Biochemist: The target is a carrier domain-containing protein from Streptomyces: MEYLGATVEELRELPPHEFRKAVEALVAQEFRTALYMTEDEELPLDVGFFDLGLTSLRLSDIKQVLETRLQQEIDIAVLFRRPTVGQLIDYLSGE

The starting binder is a nanobody: EVQLVESGGGLVQAGGSLRLSCVASGIDLGLELMAWYRQPPGNERDWVATIDGDDTRYADSVKGRFTVSRDNAKNTLYLQMNSLEPEDTATYYCWDVEKEIWGQGTLVTVSS

Here is the predicted structure of the unmutated complex.
């Protein structure tokens, strides 16, 4: 199943471990795009968003895209309390 | 009404120090997720530091040089800035993250 093309309804029907993988794929896609990374580059999961080189504007754009794709509101405080890609994946996966 | 008022900016030579203050009214700073941002001339606002309870986080560019703290009795947030560099020149803002309230800013100019 191609996670990046799935609807939110299709994603929510997945077993928990596949849902987490789908969230990982969606989040990674948005951050790689915003950071101008190639698919060969490893996305750091434990580095703060702004230390990766993101502006506040770019982070807001990522937040908005993820909210639309997952039909889930992301509290702005979460981005400051859990400011890494790995932590955001955990939050969105229900962990 | 919630208000944040920054002060303590000024002109300082490279290698020097300044302490910025952000006095709050209408909120209890001890309960808030607060941040410092800075806006260099002609640029976007950049995140500097966050304080949430006793937890502090810093941008890599300021780690080891800047310290955020607060005095709950004075309802005041501080940014101690040491070993200042010309690249630290900016207007500095305090920000209540959840209430989305900014102060007016205080200008820091670091000369070489």
């Amino acid at each position: 199943m191609e996670y990046l093309g799935a609807t939110v309804e299709e994603l929510r029907e997945l077993p928990p471990h596949e849902f987490r993988k789908a969230v990982e794929a969606l989040v990674a896609q948005e951050f790689r795009t915003a950071l101008y990374m190639t698919e060969d580059e490893e996305l750091p999961l434990d580095v703060g968003f702004f230390d990766l080189g993101l502006t506040s504007l770019r982070l807001s754009d990522i937040k908005q895209v993820l909210e639309t794709r997952l039909q889930q509101e992301i509290d702005i405080a979460v981005l400051f309390r859990r400011p890494t890609v790995g932590q955001l994946i955990d939050y969105l996966s229900g962990e | 009404e919630v208000q944040l008022v920054e002060s303590g900016g000024g002109l300082v030579q490279a290698g020097g120090s300044l302490r910025l203050s952000c006095v709050a009214s209408g909120i209890d700073l001890g309960l808030e997720l607060m941040a410092w941002y800075r806006q260099p001339p002609g640029n976007e606002r950049d995140w500097v530091a966050t304080i949430d309870g006793d937890d502090t986080r810093y941008a890599d560019s300021v780690k080891g040089r800047f310290t955020v703290s607060r005095d709950n009795a004075k309802n005041t947030l501080y940014l101690q800035m040491n070993s200042l560099e010309p690249e630290d020149t900016a207007t500095y803002y305090c920000w209540d993250v959840e209430k989305e309230i900014w102060g007016q800013g205080t200008l820091v100019t670091v000369s070489s």

Where do they meet?

Structural biologist: At a mostly helical patch. With each chain numbered sequentially, binder W95 and V97 rest on target I76 and F80, and binder W47 on target F50 and F80. Binder Y37 hydrogen-bonds to target S56, while binder D52 and E98 form salt bridges with target R81. All structures and binding effects here are computed, with none tested experimentally.

Biochemist: What's the predicted effect of Y58P with A59V on binding?

Structural biologist: Negative. In CDR2, Y58 has no steady contact and A59 only grazes target D51, yet the mutant has no reliable pose. Proline may distort the backbone, but neither substitution is isolated.

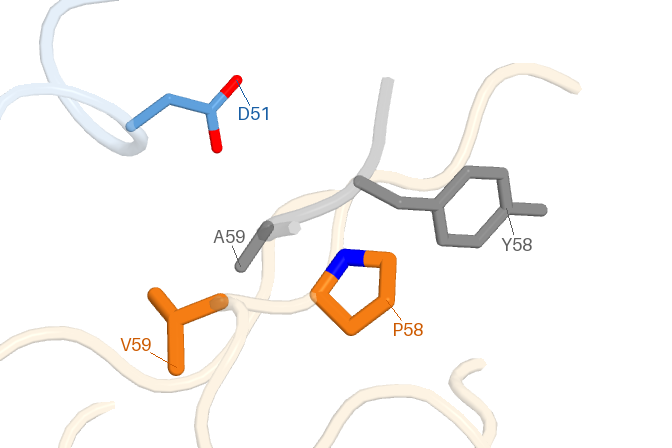
Y58P and A59V near target D51, with old side chains gray, new ones orange and target residues blue. In every panel, a dashed line is a polar contact in that particular model; some don't hold up in repeat predictions, and the text doesn't count them.

Biochemist: Does Y58K make this a weaker binder?

Structural biologist: No, a stronger one by prediction, and it becomes the running best. Neither tyrosine nor lysine steadily touches the target, so contacts don't explain the gain.

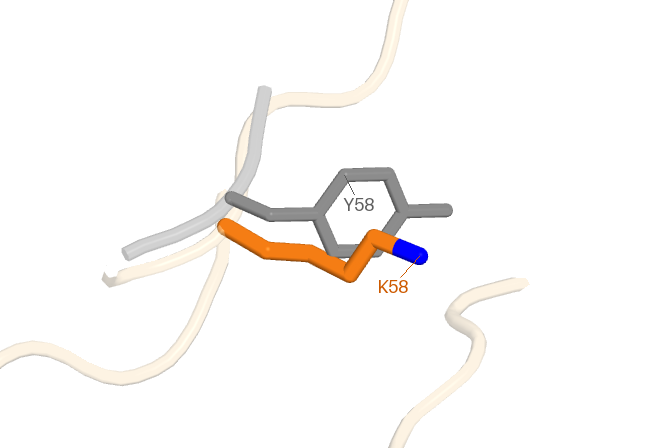
Y58K, with no target residue close enough to draw.

Biochemist: Would the R57N, E98D mutant bind more weakly than the running best, or more strongly?

Structural biologist: More weakly, the prediction says. Binder R57 lies against target P83, and E98 pairs with target R81; the mutant can't be placed confidently. The shorter aspartate might reach that arginine poorly, though either substitution could be responsible.

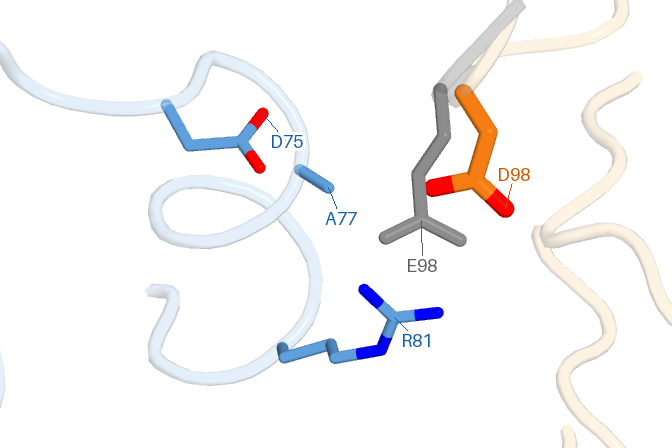
E98D with target D75, A77 and R81.

Biochemist: Will the target be bound less tightly after E98L and E100L?

Structural biologist: Yes, far less tightly in the model, with no settled pose. Both sit in CDR3, where E100 has no steady contact. Leucine cannot keep E98's salt bridge to target R81, which may contribute.

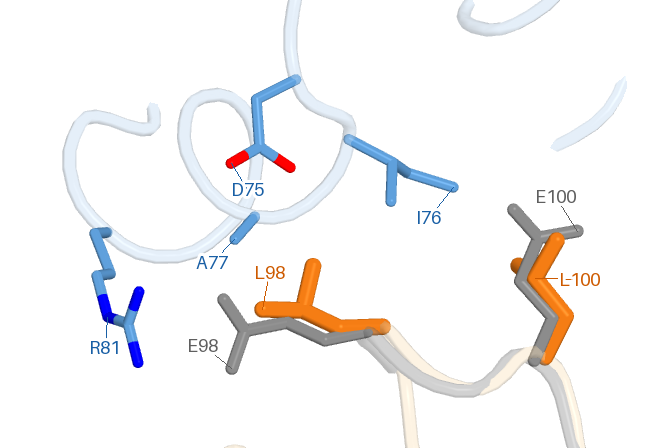
E98L and E100L laid onto the earlier pose, with target D75, I76, A77 and R81.

Biochemist: Is the R57H mutant predicted to be the better binder?

Structural biologist: No, predicted worse. Arginine's contact with target P83 gives way to an uncertain pose. Perhaps a polar ring fits poorly against that nonpolar proline.

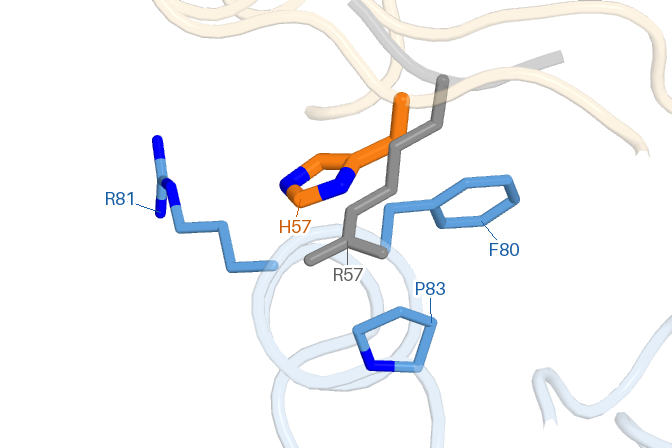
R57H with target F80, R81 and P83.

Biochemist: Is T50I with W95R something I'd regret ordering?

Structural biologist: Probably; predicted binding gets far worse, and no clear pose emerges. Binder T50 only brushes target F80, but W95 covers both that ring and target I76. Putting a charge on this hydrophobic surface is plausibly costly, although T50I may share the blame.

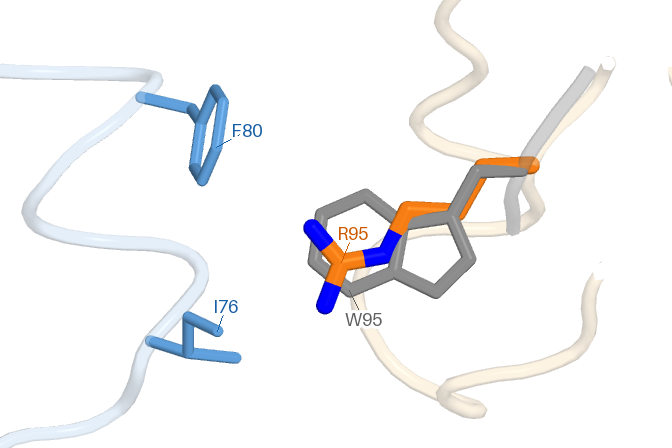
W95R laid onto the earlier pose, with target I76 and F80.

Biochemist: What's the expected effect of D52N with R57F?

Structural biologist: Strongly negative, with no dependable placement. Asparagine lacks the charge D52 offers target R81, and phenylalanine brings a rigid ring where R57 meets target P83. Their effects can't be separated here.

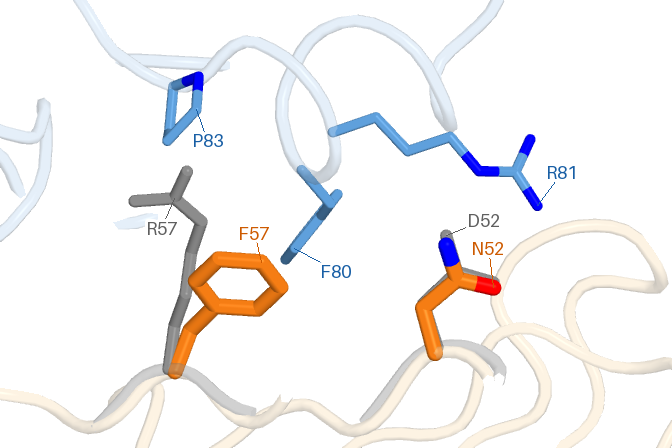
D52N and R57F laid onto the earlier pose, with target F80, R81 and P83.

Biochemist: Does D52G alone weaken the binder?

Structural biologist: Yes, it is predicted to be far weaker, and its pose is unresolved. Glycine removes the carboxylate that pairs with target R81 and may loosen CDR2. That suggests the salt bridge is an anchor.

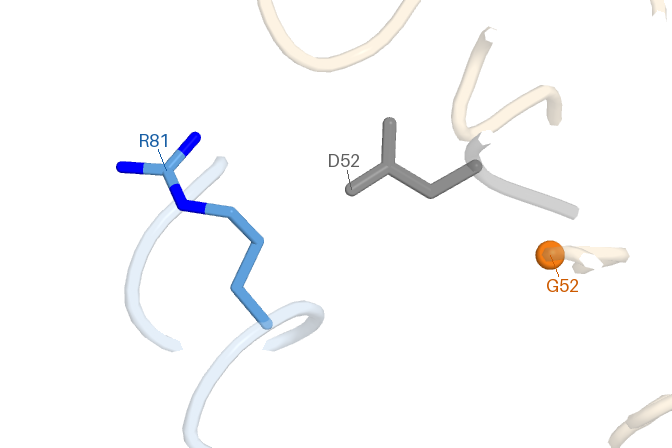
D52G with target R81.

Biochemist: Would R57D be weaker than the running best, or stronger?

Structural biologist: Much weaker, by prediction. No convincing pose replaces the one with arginine against target P83. Although target R81 is nearby, an acid seems unwelcome, perhaps because it must shed water beside the proline.

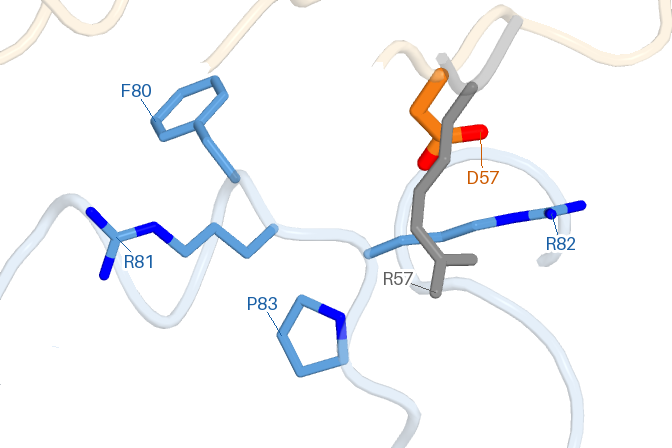
R57D with target F80, R81, R82 and P83.

Biochemist: Will the target be held less tightly after L33W and T50L?

Structural biologist: Yes, a far looser hold is expected. L33, in CDR1, sits against target A77 and R81, with binder T50 at the edge of target F80. Enlarging both may crowd the interface, but there is no trustworthy pose to show it.

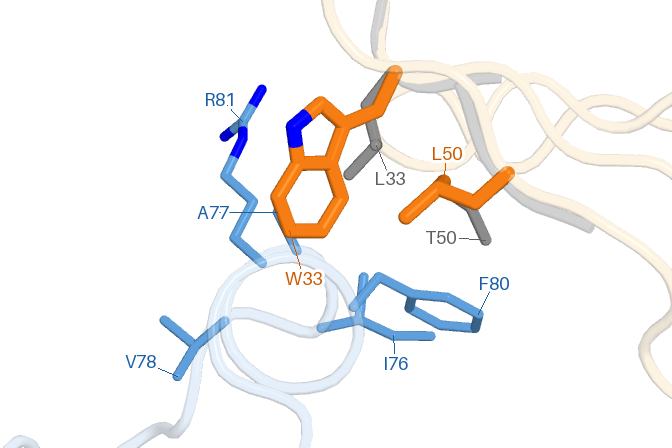
L33W and T50L laid onto the earlier pose, with target A77, F80 and R81.

Biochemist: Is L33I predicted to bind better?

Structural biologist: No, far worse, and it has no well-defined pose. Isoleucine matches leucine in size but branches nearer the backbone, so the fit against target A77 and R81 may depend on shape.

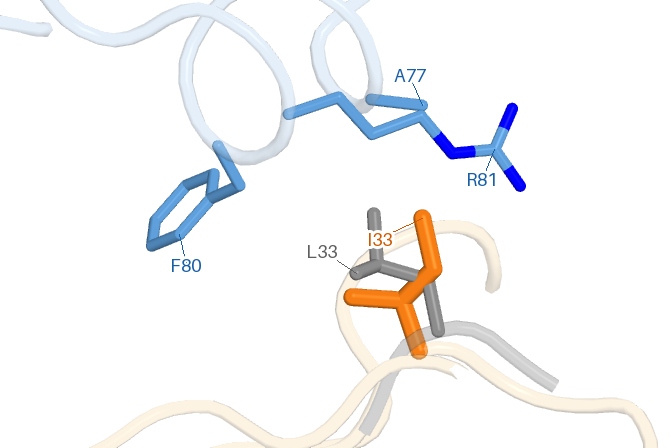
L33I with target A77, F80 and R81.

Biochemist: Would I regret ordering A59H with E100Q?

Structural biologist: No, predicted binding improves, and both join Y58K in the running best. Where alanine only skims target D51, histidine lies against target F50 and hydrogen-bonds to its backbone, as a polar ring can. Binder Q100 gains a faint contact with target I76. Histidine's contacts are more substantial, but the credit belongs to the pair.

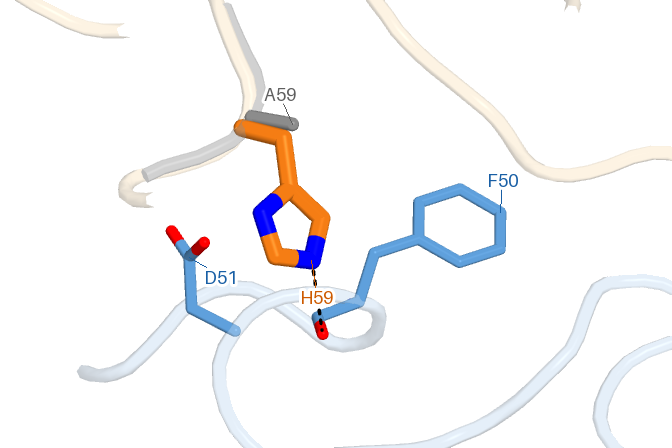
A59H with target F50 and D51.

Biochemist: Briefly, what does D52Y do to predicted binding?

Structural biologist: The effect is strongly negative. Aspartate both nestles against target R81 and pairs with its charge. With bulky, neutral tyrosine the pose becomes uncertain, again suggesting a need for the acid.

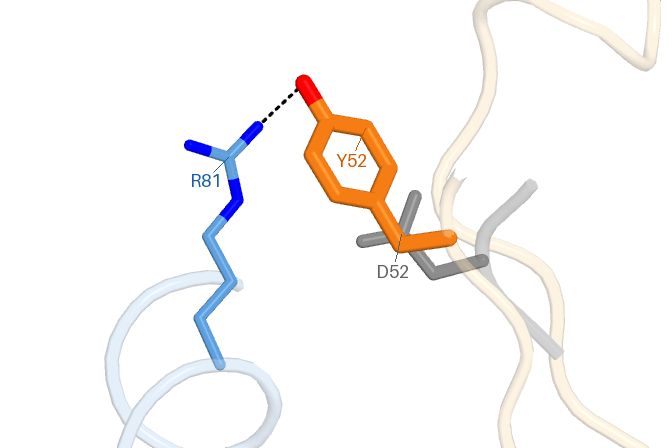
D52Y with target R81.

Biochemist: Does T50I by itself make a weaker binder?

Structural biologist: Yes, far weaker as modeled. Isoleucine makes fuller contact with target F80, but binder W47 loses that ring. Binder R57 leaves target P83, and binder H59 loses its hydrogen bond to target F50. New hydrogen bonds, from binder D46 to target S56 and binder R57 to target F80's backbone, apparently don't compensate. The added bulk seems to displace its neighbors.

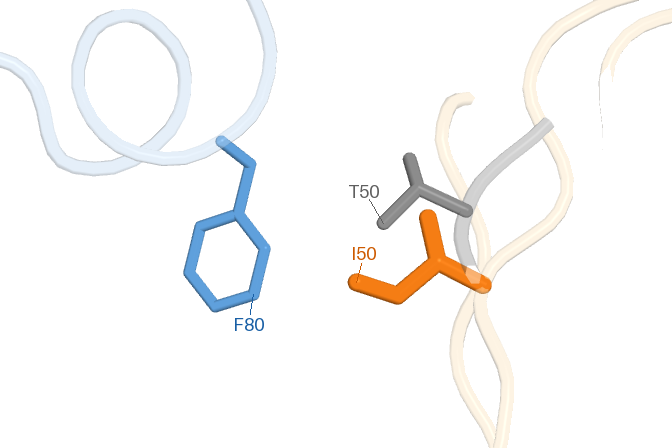
T50I with target F80.

Biochemist: Would D52I with R57K be weaker or stronger than the running best?

Structural biologist: Much weaker, according to the prediction, and in a different pose. The old residues engage target R81 and P83. Now binder I52 meets target S56, S60 and I76, while binder K57 forms a salt bridge with target D75. Losing the acidic anchor may permit the shift.

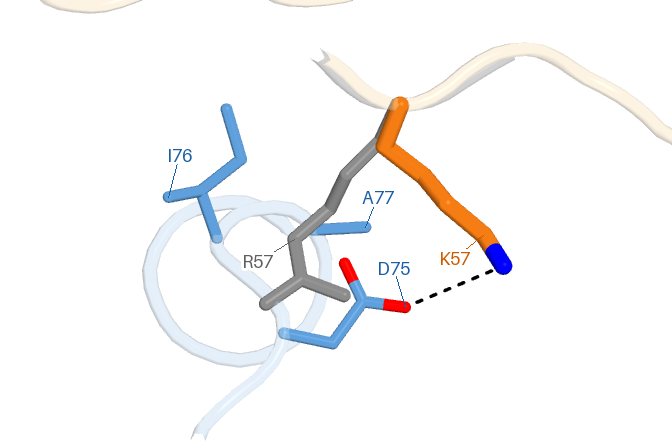
R57K with target D75, I76 and A77, the old binder laid onto the new pose.

Biochemist: Will binding be less tight after E98Y?

Structural biologist: Yes, predicted to be far less tight. Tyrosine replaces a like-charge encounter with target D75 by a hydrogen bond and still touches target A77, but gives up the salt bridge to target R81. Either the lost charge or the added bulk could matter.

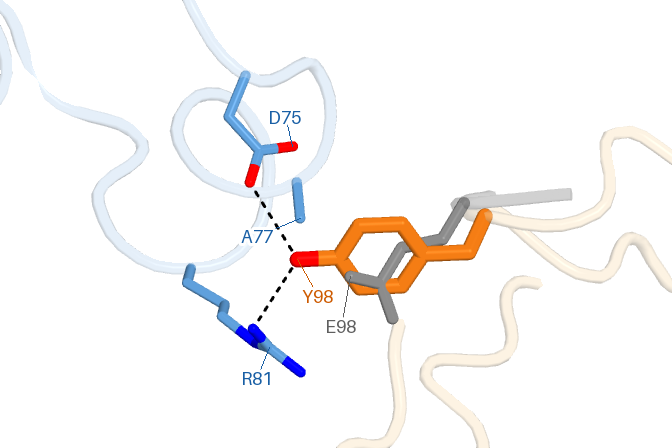
E98Y with target D75, A77 and R81.

Biochemist: Is the R57V mutant predicted to be the better binder?

Structural biologist: Yes, predicted better, making it the running best. Valine keeps the contact with target P83 while losing arginine's hydrogen bond to target R81's backbone. Binder W47 now reaches that proline too, and binder T50 settles against target F80, hydrogen-bonding to its backbone. A compact nonpolar residue may let them approach. That apparently outweighs target R81 losing its contact with binder L33 and its salt bridge with binder E98.

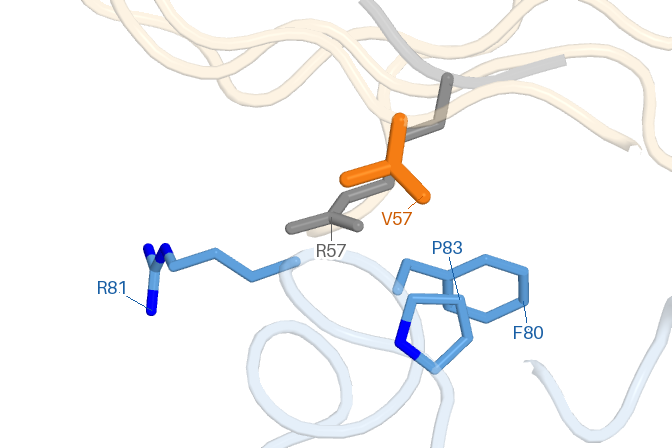
R57V with target F80, R81 and P83.

Biochemist: Is W95I an order I'd regret?

Structural biologist: Probably; computed binding gets far worse, with no credible pose. Isoleucine is hydrophobic too, but presumably cannot span target I76 and F80 as tryptophan's broad ring does.

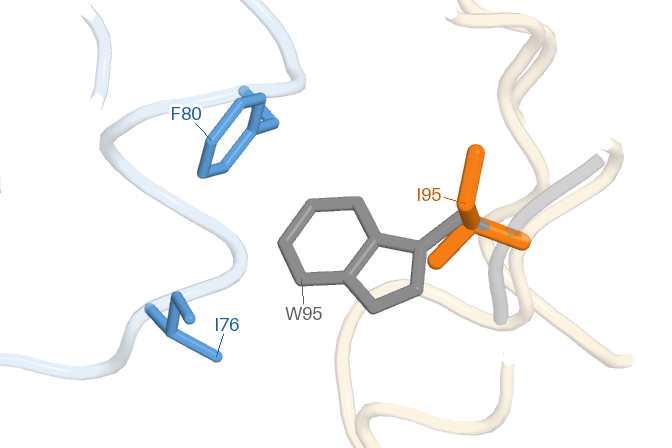
W95I laid onto the earlier pose, with target I76 and F80.

Biochemist: Which design is best overall?

Structural biologist: The one carrying R57V, Y58K, A59H and E100Q, which has a confidently modeled interface and is predicted to bind far better than the start: EVQLVESGGGLVQAGGSLRLSCVASGIDLGLELMAWYRQPPGNERDWVATIDGDDTVKHDSVKGRFTVSRDNAKNTLYLQMNSLEPEDTATYYCWDVEKQIWGQGTLVTVSS

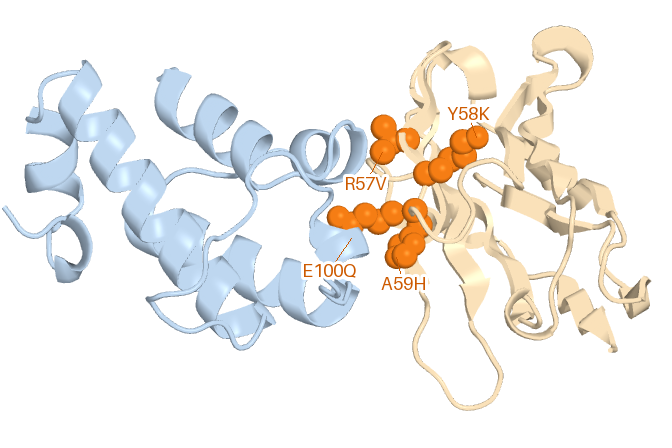
The final complex, target pale blue and binder pale orange, with side chains that differ from the start as orange spheres.

Biochemist: So what does this target want from a binder?

Structural biologist: The predictions favor aromatic and nonpolar cover for target F50, I76, F80 and P83, supplied by binder Y37, W47, W95, V97 and a compact V57. They favor aspartate at binder position 52 for target R81, and leucine at binder position 33 against target A77. Binder T50 and H59 combine packing with hydrogen bonds to the target's backbone, though H59's benefit is seen only alongside Q100, which ends up against target I76. Binder K58 helps without an evident contact.

On the binder, they argue against removing the acid at 52, putting histidine or aspartate at 57, and replacing E98 with tyrosine, even though E98's salt bridge appears dispensable. Hydrophobicity alone seems insufficient: isoleucine at 33, 50 or 95 sharply weakens predicted binding, so each side chain's shape probably has to fit as well.